# Designing a nanobody against a DUF669 domain-containing protein

The target is a DUF669 domain-containing protein from Eubacteriales: MDNMKEMRNKVQDGKYDLTLEVAESAYFNTYDDVDTKSGEDLVRNYLRSNSDDACFNDIKINYNKNRHTVRVTAELNYSGNEHKDYSNRGRLM

The starting nanobody, numbered sequentially along its chain: QVQLVESGGGLVQAGGTLKLSCAASGSISSFAFIAWYRQAPGKQRELVASINKDGITYYADSVKGRFTISKDNAENTLYLRMNSLKPEDTAVYYCKAYSSSGGRFSSYWGQGTQVTVSS

All structures and binding changes described here are a computer's predictions rather than laboratory observations.

## The aromatic residues of CDR3

What happens when Y98R replaces a tyrosine in the binder's CDR3 loop with arginine? Computed binding goes down sharply. In the parent sequence, Y98 lies against target F28, D33, V34 and Y63 and hydrogen-bonds to the V34 backbone. The variant cannot be placed reliably on the target, but a flexible, charged side chain is plausibly a poor substitute for a ring among these mostly hydrophobic neighbors.

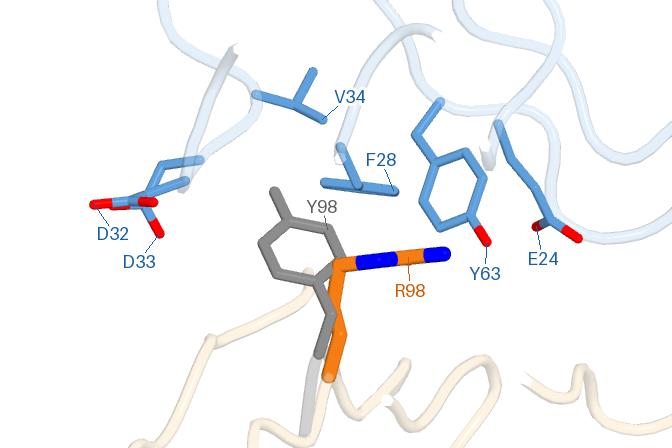
Y98R laid onto the parent's pose near target F28, D33, V34 and Y63, with the old side chain gray, the new one orange and target residues blue. Dashes in these pictures mark polar contacts in a single prediction; the text counts only contacts that most of the models share.

What about Y98F, which keeps the ring and removes its hydroxyl? Here too computed binding goes far down, and Y98 stays. Phenylalanine cannot make the hydroxyl's hydrogen bond to the backbone of target V34. That loss may matter in this sequence, although the modelled complex is too uncertain to confirm it.

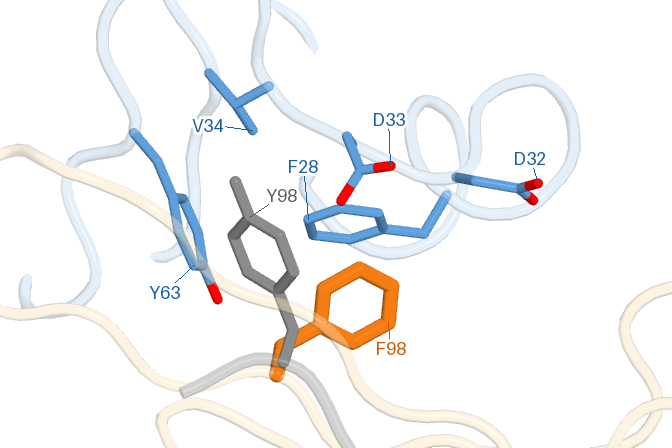
Y98F laid onto the parent's pose, with target F28, D32, D33, V34 and Y63.

How does adding a hydroxyl farther along CDR3, with F105Y, affect the design? Computed binding goes up, and F105Y joins the parent sequence. The old phenylalanine rests against target Y63, whereas the tyrosine only grazes target K65. These contacts do not explain the gain.

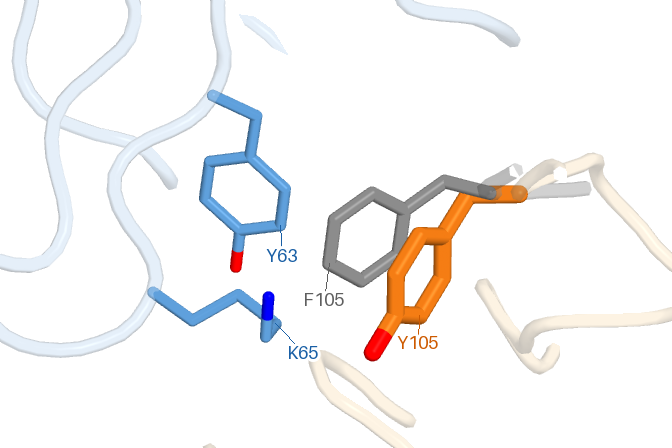
F105Y beside target Y63 and K65.

What comes of Y58P + Y98D, which changes the binder's CDR2 and CDR3 together? The pair sends computed binding far down and is dropped. In the parent, Y58 meets S25 on a target helix, while Y98 sits beside target F28, D33, V34 and Y63. No dependable arrangement emerges for the variant. Proline could distort the binder's backbone, and aspartate could be repelled by target D33, but this step cannot separate the two effects.

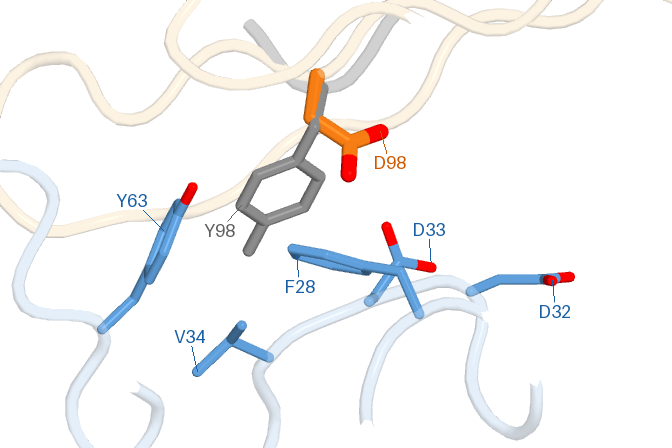
Y98D laid onto the parent's pose among target F28, D32, D33, V34 and Y63.

## Around target F28 and Y63

What does A32M, a longer side chain in the binder's CDR1, do? Computed binding goes down a long way. The parent's alanine touches target Y63 and K65 with no more than a methyl group for a side chain. Methionine may need more room than this spot offers, though its position is too uncertain to show a clash.

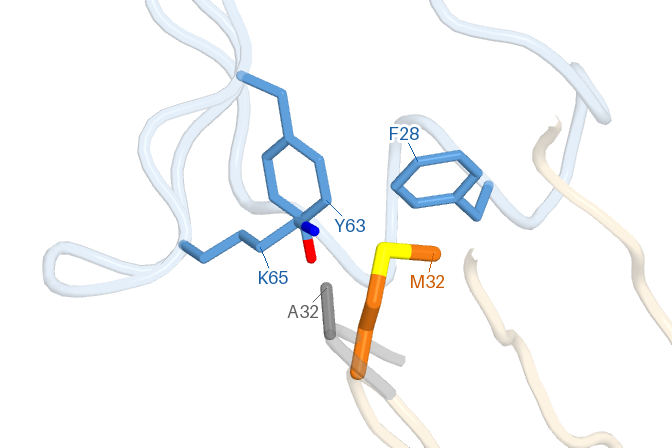
A32M with target F28, Y63 and K65.

How does the binder fare with Y58L + Y98M, trading two tyrosines for nonaromatic hydrophobic residues? Computed binding falls steeply, so both tyrosines remain. The changes remove the ring beside target S25 and the ring among target F28, V34 and Y63, and leave no trustworthy picture of the complex. Hydrophobicity alone seems insufficient in at least one of these places.

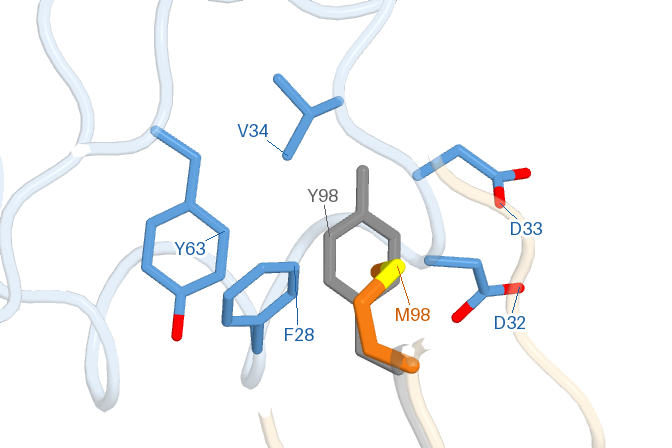
Y98M with target F28, D32, D33, V34 and Y63.

## CDR2 and target E24, S25 and H68

What follows when N52A trims a CDR2 asparagine to alanine? A large drop in computed binding follows. Binder N52 nestles against target E24 and H68 and hydrogen-bonds to both, as suits an amide that can donate and accept. Alanine's side chain can do neither, which is a likely cause, although the variant's own contacts are unresolved.

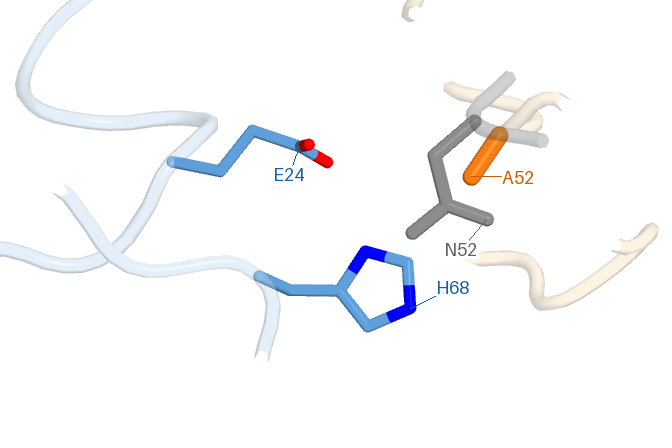
N52A with target E24 and H68.

And D54N, which keeps roughly the shape of a CDR2 side chain while removing its charge? Computed binding again goes far down. Binder D54 touches target H68 and hydrogen-bonds to it. Since asparagine can also form hydrogen bonds, the result suggests that the carboxylate itself matters, perhaps as a stronger acceptor. There is no firm model of the variant against which to check this.

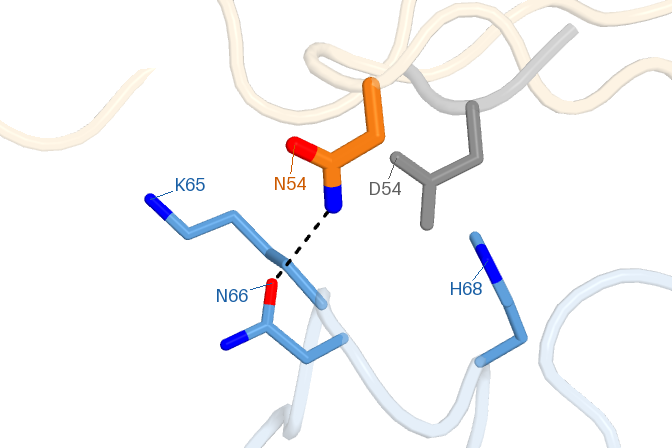
D54N near target K65, N66 and H68.

Where does Y58F + R104S lead, removing a hydroxyl from CDR2 and a positive charge from CDR3? It takes computed binding down by a wide margin. Binder Y58 lies against target S25, while binder R104 has no lasting contact with the target. The variant's placement is unclear, and the old contacts offer little explanation. Either the hydroxyl or an indirect role of the arginine could be responsible.

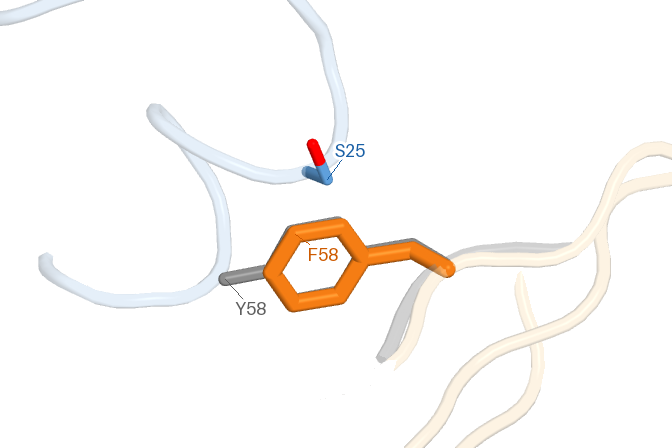
Y58F beside target S25.

## The edges near target K65 and S25

What is the effect of A32S + Y105L, a polar change in CDR1 paired with the loss of a CDR3 ring? Computed binding goes down heavily. In the parent, binder A32 meets target Y63 and K65, and binder Y105 just brushes K65. With no reliable fit for the variant, the cost could come from the added polarity, the missing ring or both.

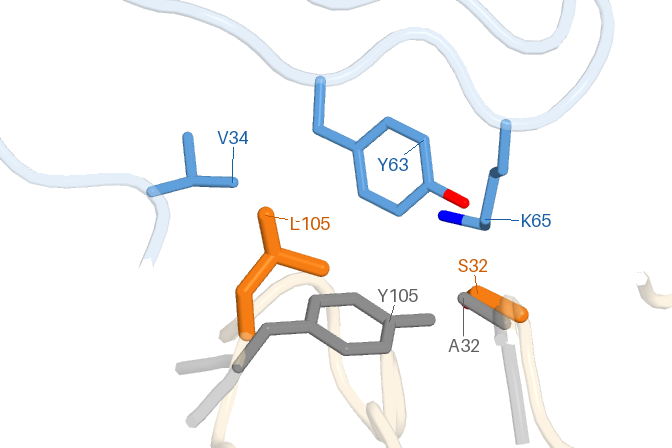
A32S + Y105L with target V34, Y63 and K65.

How does the design respond to S50T, one extra methyl group in CDR2? Its computed binding goes far down, leaving F105Y as the only change carried so far. Binder S50 makes only glancing contact with target S25, and the variant has no well-defined placement, so the contacts do not account for a loss this large. A branched side chain might crowd nearby binder residues.

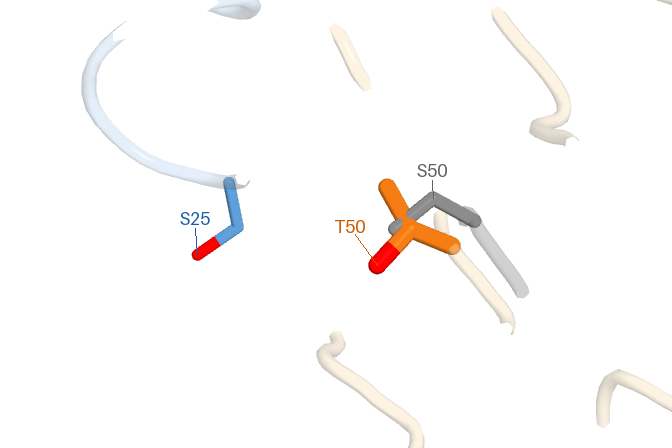
S50T beside target S25.

## The patch formed by target F28, V34 and Y63

What does Y98F do now that the parent sequence carries Y105? Computed binding goes up sharply, and the change is kept. Binder F98 stays against target F28, V34 and Y63 while giving up the D33 contact and the hydrogen bond to the V34 backbone. Elsewhere in CDR3, S100 now meets target Y63 and Y105 reaches target V34 and N62, although S107 loses a backbone hydrogen bond to target D33.

The same change lowers computed binding greatly in the starting sequence, and the two backgrounds differ only by F105Y. A reasonable inference is that Y105 lets the loop settle into a closer fit once the hydroxyl at position 98 is gone. A change that fails in one background can be worth retesting in another.

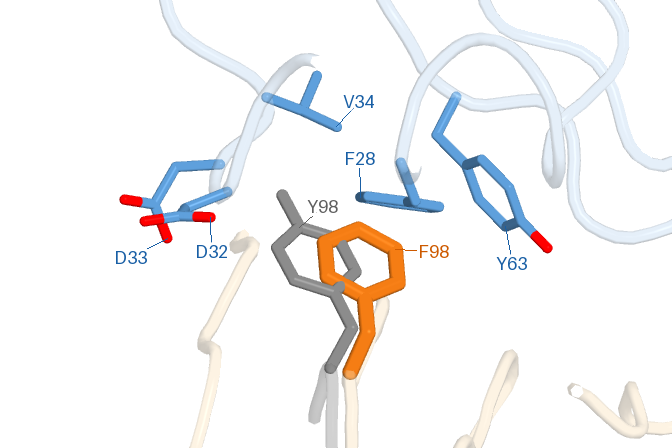
Y98F with target F28, D32, D33, V34 and Y63.

What if A32F + F98L adds a ring to CDR1 and takes one from CDR3? Computed binding drops far below that of the new parent. Binder position 32 exchanges target Y63 for K65, and L98 keeps target F28 and Y63 but no longer reaches V34. Binder S100 also leaves target Y63, while binder Y105 loses target N62 and gains K65. The fit around this patch appears to loosen, but neither change can be blamed alone.

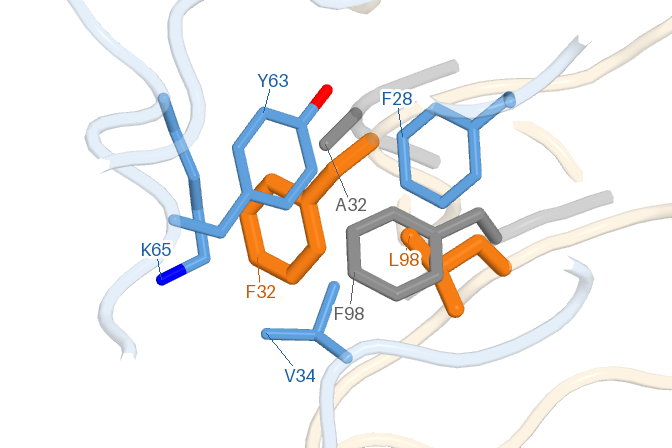
A32F + F98L with target F28, V34, Y63 and K65.

How does F98Y + S100A compare, restoring one CDR3 hydroxyl and removing another? Computed binding holds about level, and the parent sequence stays as it is. Binder Y98 regains target D33 and the hydrogen bond to the V34 backbone. Binder A100 still touches target Y63 and adds a backbone hydrogen bond to K65, while binder S107 loses its bond to the backbone of target D32. Gains and losses may cancel, though the separate effects are unknown.

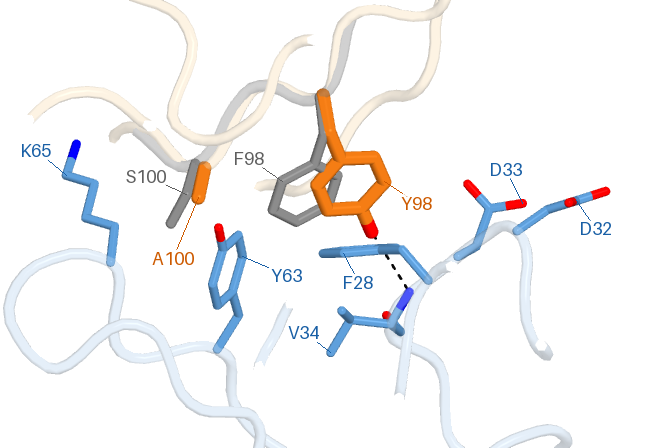
F98Y + S100A with target F28, D32, D33, V34, Y63 and K65.

What results from S50Y + F98L, with a large ring in CDR2 and leucine in CDR3? Computed binding goes down steeply, and neither change is kept. Where binder S50 skims target S25, Y50 presses against E24 and S25, hydrogen-bonding to E24 and to the S25 backbone. However, binder L98 loses target V34, and binder S100 loses target Y63. The framework residue L47 also trades target S25 for F28 and loses its backbone hydrogen bond to target N29.

New hydrogen bonds evidently do not guarantee a better prediction. Both steps containing F98L lose the V34 contact at that position, which casts suspicion on leucine without isolating it.

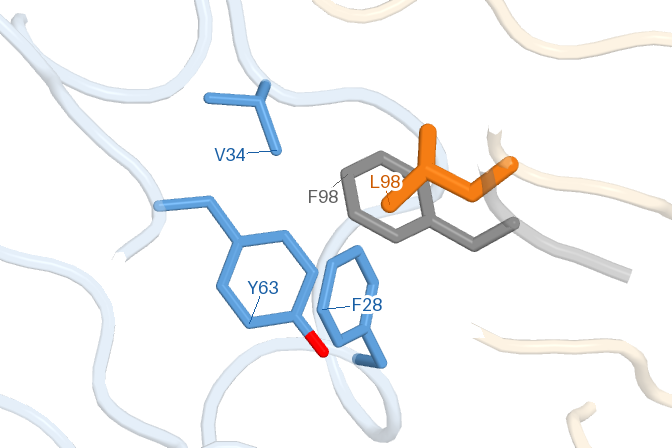
F98L with target F28, V34 and Y63.

## The target loops at D32, D33 and K65

What does K53S + S107T bring, shortening a CDR2 lysine and adding a methyl group in CDR3? Computed binding goes up, and both changes enter the parent sequence. Binder K53 lies against target K65, whereas S53 only lightly touches K65 and H68. Binder T107 keeps the serine's hydrogen bonds to target D33 and the D32 backbone. Removing a positive charge beside K65 may ease repulsion, and threonine may steady CDR3, but either could account for the gain.

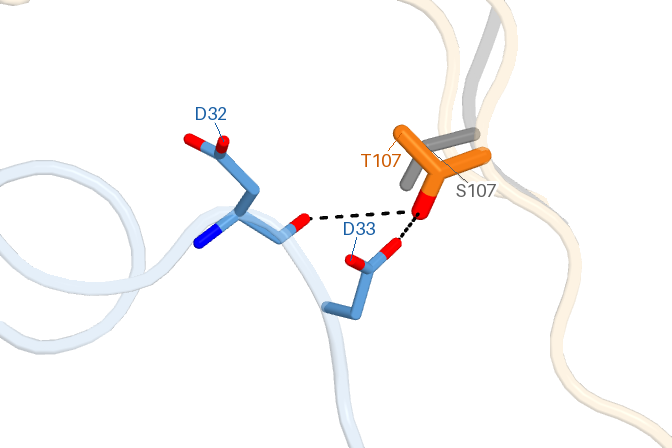
S107T with target D32 and D33.

## The interface as a whole

The best design overall carries K53S + Y98F + F105Y + S107T, with computed binding far above the start and a confidently predicted interface. Its sequence is: QVQLVESGGGLVQAGGTLKLSCAASGSISSFAFIAWYRQAPGKQRELVASINSDGITYYADSVKGRFTISKDNAENTLYLRMNSLKPEDTAVYYCKAFSSSGGRYSTYWGQGTQVTVSS

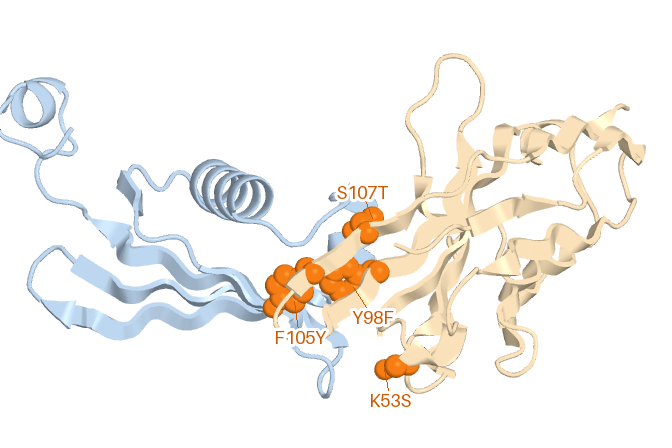
The final complex, with the target pale blue, the binder pale orange and side chains that differ from the start as orange spheres.

The predictions favor an aromatic ring at binder position 98, set among target F28, V34 and Y63. Phenylalanine is favored when position 105 is tyrosine, while Y98 paired with A100 does about as well. In the final model, binder Y105 lies along target V34, N62 and Y63 and hydrogen-bonds to the Y63 backbone. Small binder residues, A32 and S100, also touch Y63.

In CDR2, the predictions favor the amide of N52 facing target E24 and H68, the carboxylate of D54 facing H68, and tyrosine at 58 beside target S25. They also favor the combination of a small, neutral S53 with T107, which hydrogen-bonds to the target's acidic D32 and D33 loop.

Other binder contacts are never varied, so their importance is untested. F33 meets target E24 and F28, L47 meets target S25 and N29, and R45 forms a salt bridge with target D32. Y37 and K96 hydrogen-bond to the backbones of target F28 and D32, respectively.

The predictions argue against enlarging binder A32 or S50, removing the amide at 52, neutralizing D54 or placing a nonaromatic residue at 98. Replacing Y58 or putting leucine at 105 also looks risky, though that evidence comes only from paired changes.